Minibinder design against a bacterial HEPN domain-containing protein

Target sequence: MIPLVELDKIARARLEDAETLFAAGRFDGATYVCGYAVEVALKARICRTLNWPEFPSTGVEFQAYRSFQTHELDVLLRLSGQEPRVKENHFTLWNAVANWKAESRYNVIGTAQPGNSGAMIQATEALLAVL

Starting binder sequence: QRRRLRETQEEFGSILSYFFESGDPFETILDEVFDYGLYNAFRDYFTKDEFRDWVRTEFERYQRYRRRQ

Backbone model:
Amino acid sequence: MIPLVELDKIARARLEDAETLFAAGRFDGATYVCGYAVEVALKARICRTLNWPEFPSTGVEFQAYRSFQTHELDVLLRLSGQEPRVKENHFTLWNAVANWKAESRYNVIGTAQPGNSGAMIQATEALLAVL
Amino acid sequence: QRRRLRETQEEFGSILSYFFESGDPFETILDEVFDYGLYNAFRDYFTKDEFRDWVRTEFERYQRYRRRQ
């Protein structure tokens, strides 16, 4: 189980990792890691909405929380209680990250374009401020 | 107070809609809702019976919405 305060730290650290990779011209890695910043931020929001002090982090821990064992950002957004607000008030930000999949770790090198990677990172920074 | 309760209910409406889409009977969904500790967000506002009644109301609203689709 991961405490809420650690989830907030991890989300920020993954965003900073993405920014560092982007500055180094590593756009595939930047995009991949950036998606996890969003995922972890949504898990922190789930904890805040449900009054959970911590979130499952291992396969054993997820046995009692099967509905929450996912990398799908749309599912996590719904389970966070924030889907209506985010899609009404921050739709452009959400669209910049919504297509991210954990399977992007297998994308052909060079798939991530610099402009799209930068836009996703900027949207993620803004989303972390409103989630 | 009433504003915080209403905001919490709106957030939970989004959450509950996800569980309602499962197609499970209401009592099965209600068991999951309690097992996940979702009542904890409402214990300052509702007894467990009041919370159950509210979840039932939301489920019935969801069922009416589904029939129109």

The site on this HEPN domain-containing protein consisted of the helical residues R45, T49, L50, A64, R66, S67, F68, V75, L77, R78, L79, Q82, E83 and P84, together with the loop residues N51, W52, Y65 and G81. The 69-residue binder began with its first helix lying across target T49, L50, R78, L79 and G81, and the end of its second helix beside target W52, Y65, S67 and F68. All structures and outcomes here come from computer prediction, and real binding may differ.

Every change was made in the binder. Each mutant was built from, and compared with, the best design so far, called the reference.

1. E11->K + A41->L. E11, in helix 1, had rested against target T49 and G81 and hydrogen-bonded to Q82, while A41, in helix 3, had only grazed target T49 and N51. The mutant ranked worse than the starting design. It had no reliable placement on the target, so the charge reversal and the added bulk could not be judged separately.

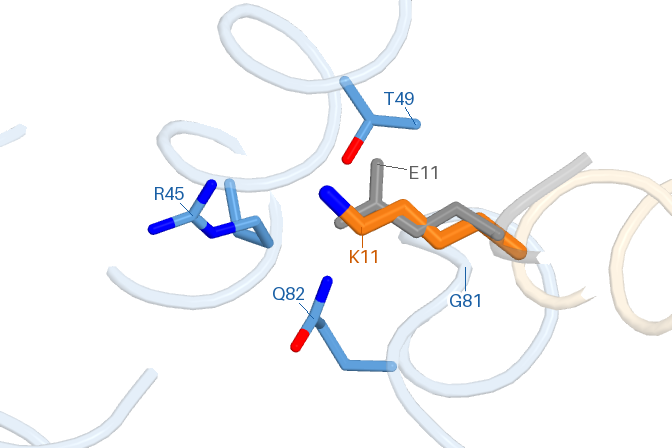
E11->K near target R45, T49, G81 and Q82, with the old side chain in gray, the new one in orange and target residues in blue. These views use one predicted model apiece and draw its polar contacts as dashes; the discussion ignores those that don't recur across predictions.

2. S17->T. This helix 1 serine had formed a hydrogen bond with target R78. Predicted affinity was lower, and the binding mode became uncertain. Threonine keeps the hydroxyl, but its extra methyl group may have hindered that group's approach to the arginine or suited the helix less well.

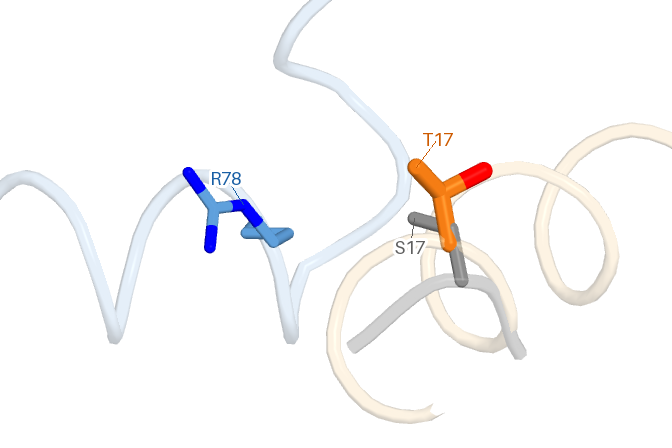
S17->T beside target R78.

3. E11->Y + F12->L. E11 had contacted target T49, G81 and Q82, and its neighbor F12 had packed against target T49 and L50. This pair ranked far worse, with no dependable model of the complex. A large ring at a polar position and the removal of a ring from a hydrophobic one were both plausible causes.

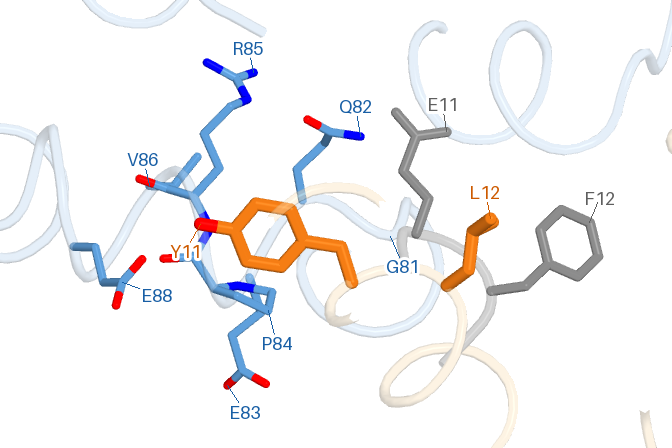
E11->Y + F12->L, superimposed on the earlier design's pose, with target residues G81 through V86 and E88.

4. S14->M + F19->Q. In helix 1, S14 had hydrogen-bonded to the backbone of target R78 and sat against G81 and P84, while F19 had lain on target S67, F68 and L79. The result was lower predicted affinity, and the binder could not be positioned with confidence. Methionine lacks the serine hydroxyl and glutamine is a polar substitute for an aromatic ring, so either change could have been costly.

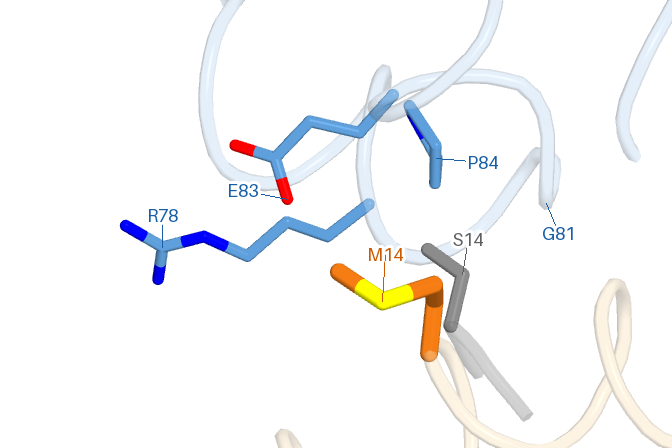
S14->M among target R78, G81, E83 and P84.

5. E11->N. The glutamate that lay on target T49 and G81 and bonded to Q82 became a shorter, neutral amide. The mutant ranked far better and became the reference. N11 made only light contact with those same residues. Elsewhere, binder S14 shifted its packing from target G81 to R78, and binder Y36 gained a hydrogen bond to the backbone of target S67. Since position 11 itself touched less, the benefit probably came from shedding length or charge, which may have let the binder settle more comfortably.

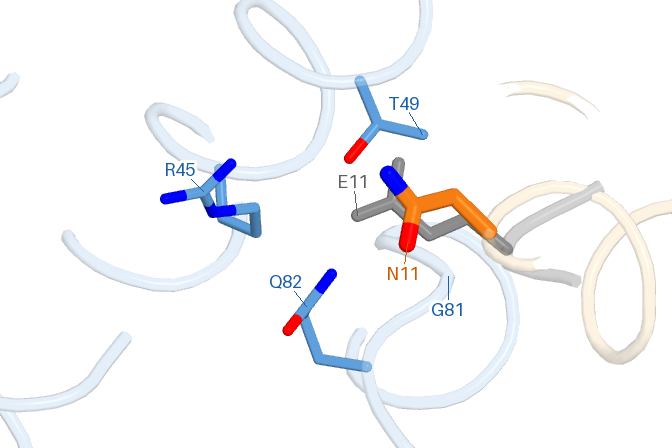
E11->N with target R45, T49, G81 and Q82.

6. A41->L. In the new reference, this helix 3 alanine had packed against target L50. Predicted affinity was much lower. Leucine still touched L50, and binder S17 gained a hydrogen bond to target R78 through its backbone, but binder F12 lost its contact with L50. The larger side chain seemed to crowd a patch that positions 12 and 41 had shared.

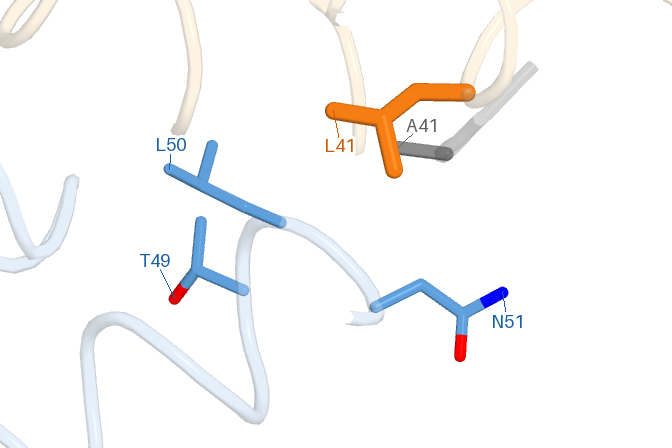
A41->L next to target T49, L50 and N51.

7. F12->S + E21->Q. F12 had covered target T49 and L50, and E21, further along helix 1, had formed a salt bridge with target R78. The double mutant ranked far worse and yielded no trustworthy pose. It gave up both a hydrophobic surface and a charge pair, and their shares of the loss were unknown.

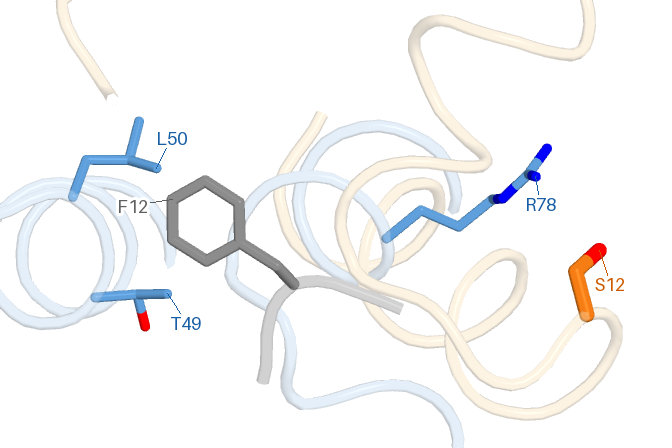
F12->S, overlaid on the earlier design's pose, with target T49, L50 and R78.

8. S14->N. The serine had nestled against target R78 and hydrogen-bonded to its backbone. With asparagine, predicted affinity was far lower and the binder's position was poorly defined. An amide can also donate a hydrogen bond, but it was probably too large to do so from so close to the target's main chain.

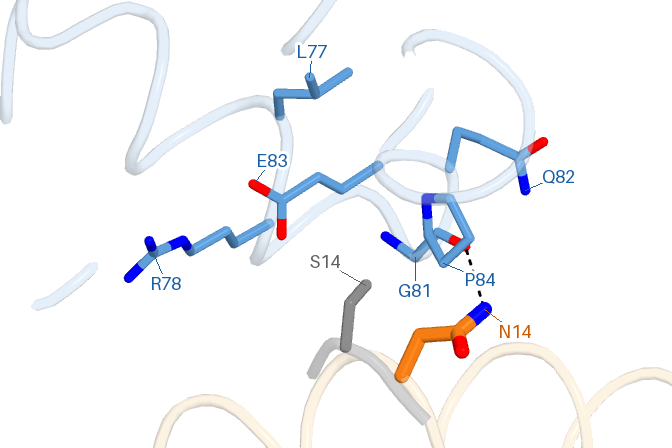
S14->N with target L77, R78 and G81 through P84.

9. F12->V. The ring that had rested on target T49 and L50 was exchanged for a small, branched hydrophobe. This ranked far worse, and no convincing complex emerged. As a lone change, it showed that hydrophobic character was not enough at position 12. Valine probably lacked the reach and breadth of phenylalanine, and it is also less at home in a helix.

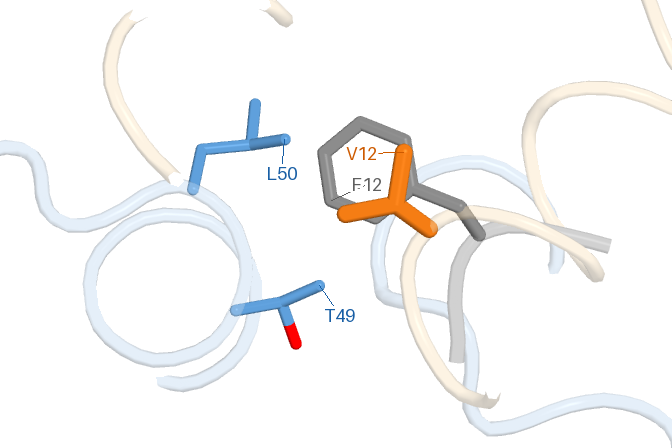
F12->V facing target T49 and L50.

10. Y65->W. The binder's own Y65, in helix 4, had made no persistent contact with the target. Predicted affinity was essentially unchanged, and the reference was kept. Tryptophan also stayed off the interface, which likely explained why the swap mattered so little.

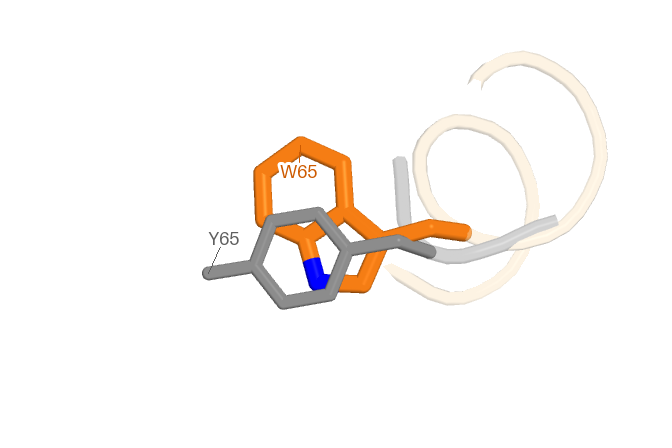
Binder Y65->W, with no target residue near enough to be drawn.

11. I15->V. This helix 1 isoleucine had packed against target L79 and G81. The mutant ranked better and took over as the reference. Valine kept the L79 contact, touched target L50 in place of G81, and formed a main-chain hydrogen bond with the backbone of target R78. Being one carbon smaller may have allowed the helix to draw nearer to the target while keeping a hydrophobic group on L79.

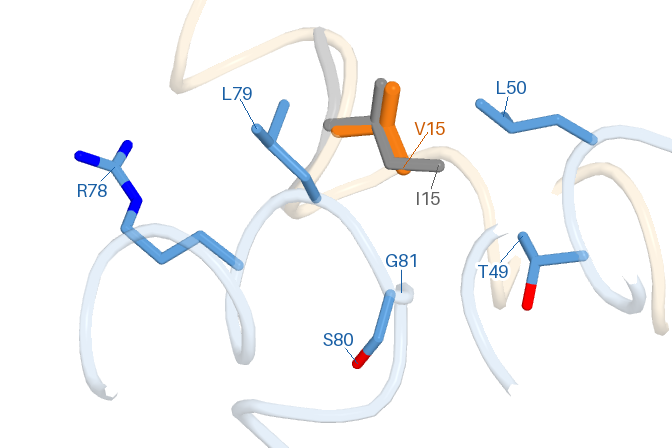
I15->V among target T49, L50 and R78 through G81.

12. S14->N. This change was repeated in the V15 background, where S14 had still packed on target R78 and bonded to its backbone. Once again, predicted affinity was much lower. This time the contacts could be read: N14 bonded to the backbone of target G81 and lay against G81 and P84, away from R78. Binder V15 lost its backbone bond to R78 and binder F12 lost target T49, while binder L38 picked up target W52. The amide appeared to nudge helix 1 out of its close fit.

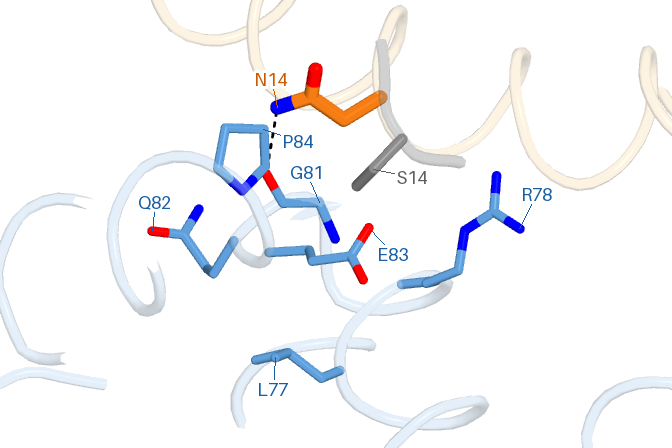
S14->N in the V15 background, with target L77, R78 and G81 through P84.

13. V15->I + L30->A. V15 had touched target L50 and L79 and shared a backbone hydrogen bond with R78, whereas L30, in helix 2, had no lasting target contact. The combination ranked worse. I15 returned to L79 and G81 without the backbone bond, A30 remained off the interface, and binder F19 lost target F68. This agreed with the preference for valine in mutant 11, although the alanine might also have loosened the binder's own packing.

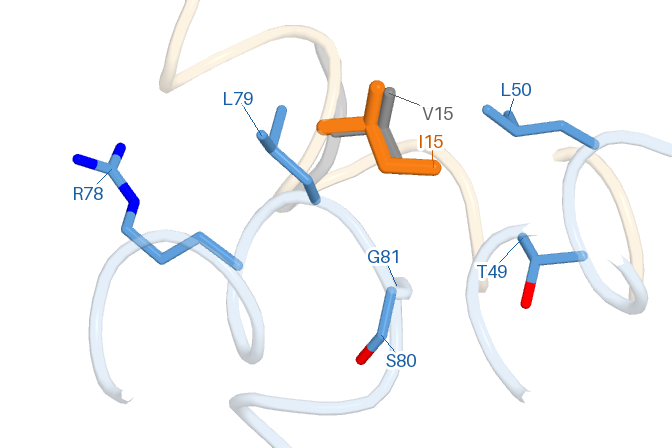
V15->I with target T49, L50 and R78 through G81.

14. N11->E + A41->I. In the current reference, N11 had hydrogen-bonded to target Q82 and A41 had packed on target L50. Predicted affinity came out far lower, with no settled binding mode. Both changes were suspect, since glutamate had already trailed asparagine at position 11 and leucine, which is as large as isoleucine, had fared badly at 41.

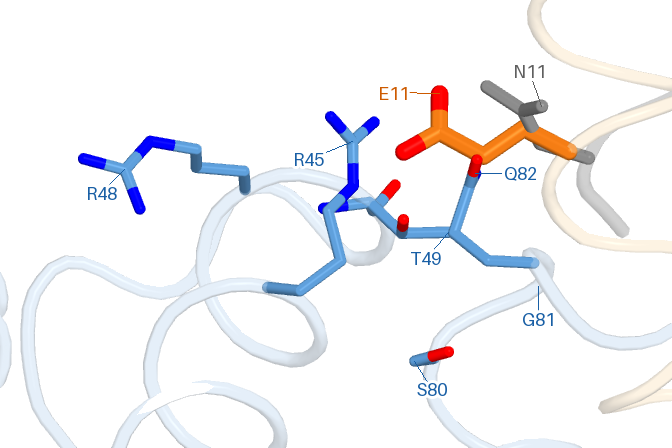
N11->E, placed on the earlier design's pose, with target R45, R48, T49, S80, G81 and Q82.

15. S14->Y. The serine tucked against target R78 and bonded to its backbone was replaced by an aromatic residue. The mutant ranked far worse, and its docking was uncertain. Tyrosine carries its hydroxyl at the far end of a ring, probably beyond where the serine's bond could be made. Like the asparagine results, this suggested a tight size limit.

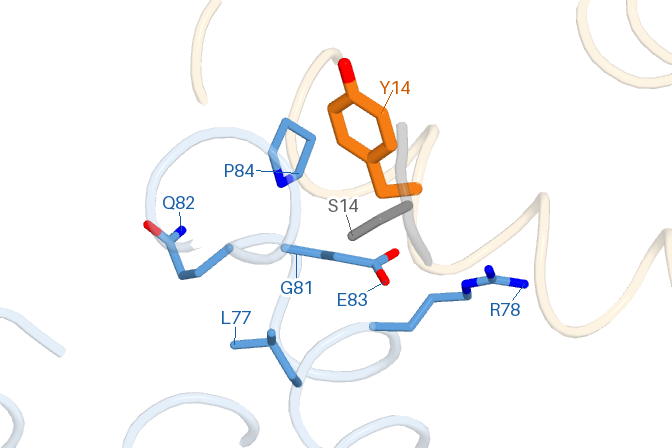
S14->Y with target L77, R78 and G81 through P84.

16. E21->D. The glutamate had formed a salt bridge with target R78. The shorter acid ranked about the same and was not carried forward. D21 preserved the bridge, presumably because the long, flexible arginine could meet a carboxylate at either distance.

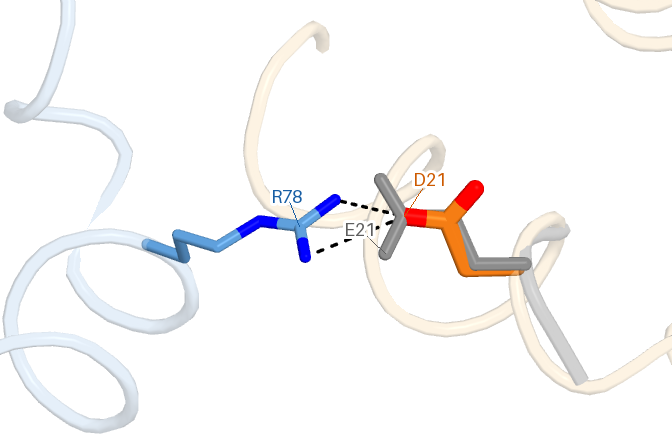
E21->D opposite target R78.

17. E21->R + N40->R. E21 had paired with target R78, and N40, in helix 3, had just brushed target L50 and N51. Predicted affinity was much lower, and the mutant found no well-supported position. Arginine at 21 would be expected to repel R78, but a penalty from the long, charged side chain at 40 could not be excluded.

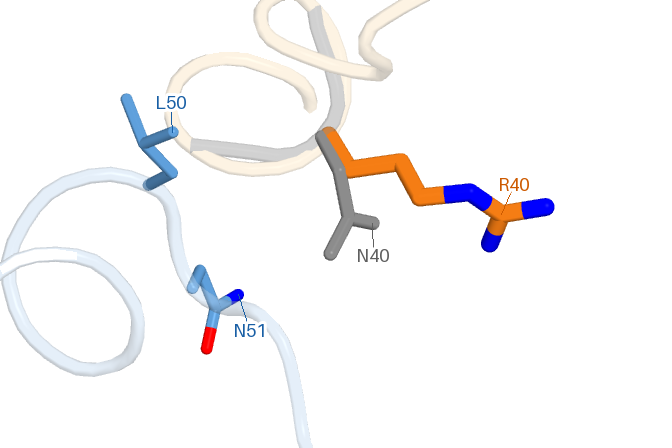
N40->R, mapped onto the earlier design's pose, beside target L50 and N51.

18. E32->R + Y36->E. Both positions lay in helix 2. E32 had scarcely reached target S67. Y36 had packed on target Y65, S67 and F68, hydrogen-bonded to S67 and its backbone, and bonded to target W52 through its own main chain. The pair ranked better, making this the new reference. R32 hydrogen-bonded to S67, while E36 kept the Y65 packing and the S67 contacts and added a bond to the backbone of target R66. Binder G37 took over the bond to W52 and binder L38 the packing on F68. Binder A41 gained a backbone-to-backbone bond with target L50, although binder V15 lost L50 and binder F19 lost F68. A carboxylate is well suited to accepting hydrogen bonds from backbone amides, and arginine is a far-reaching donor, so a richer polar network was a plausible explanation. Neither change was tested alone.

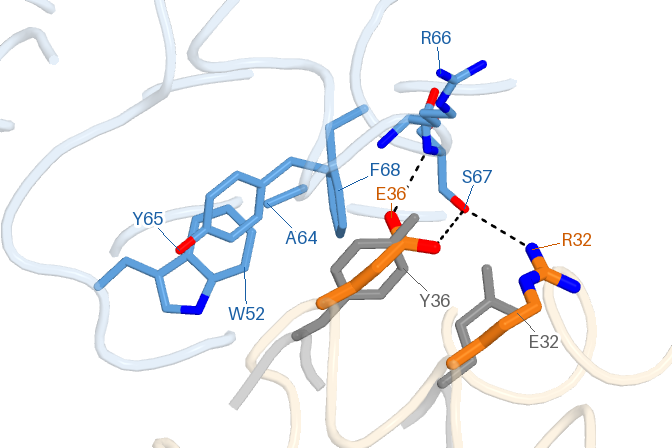
Y36->E + E32->R with target W52 and A64 through F68.

19. F12->L + G37->Y. F12 had packed on target T49 and L50, and G37, in the loop after helix 2, had bonded to target W52 through its backbone. Predicted affinity was lower. Y37 kept that bond and added packing on target W52 and Y65, but L12 barely reached L50. Binder S14 slid from target R78 toward G81 and P84, and binder V15 lost its backbone bond to R78. The drift resembled that in mutant 12 and suggested a less well seated helix 1, though either the smaller residue at 12 or the loss of a flexible loop glycine could have caused it.

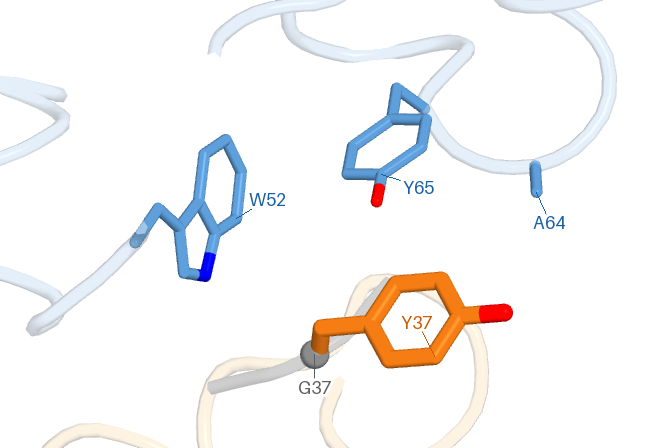
G37->Y near target W52, A64 and Y65.

The best design overall was mutant 18, carrying E11->N + I15->V + E32->R + Y36->E. It ranked far better than the starting design, and its interface was predicted with confidence.

Final binder sequence: QRRRLRETQENFGSVLSYFFESGDPFETILDRVFDEGLYNAFRDYFTKDEFRDWVRTEFERYQRYRRRQ

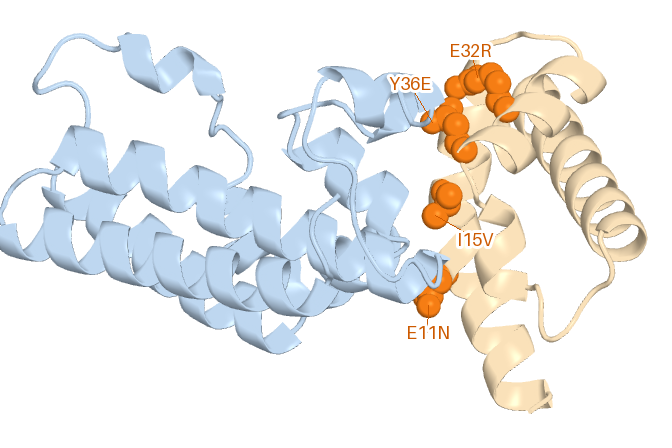
The final complex, with the target in pale blue, the binder in pale orange and the side chains that differ from the start as orange spheres.

The predictions favored a binder whose first helix fitted closely around target R78. That meant a small hydroxyl at binder position 14 to reach the R78 backbone, valine at 15 against target L79, serine at 17, and an acid at 21, where glutamate and aspartate served about equally. Position 11 did best with a short, neutral amide near target Q82. Binder Y18 lay on target V75, R78 and L79 but was never varied. Around target T49 and L50, the predictions favored phenylalanine at binder position 12 and a small alanine at 41. On target Y65 to S67, they favored binder R32 and E36 as a pair, with the backbone of binder G37 bonded to target W52 and binder L38 on target F68.

The clearest predicted liabilities were larger side chains at binder positions 14 and 41, and a smaller one at 12, where every replacement belonged to a mutant that ranked worse. Threonine at 17 was also disfavored. Removing or reversing the charge at 21 looked risky, although it was only tried alongside other changes.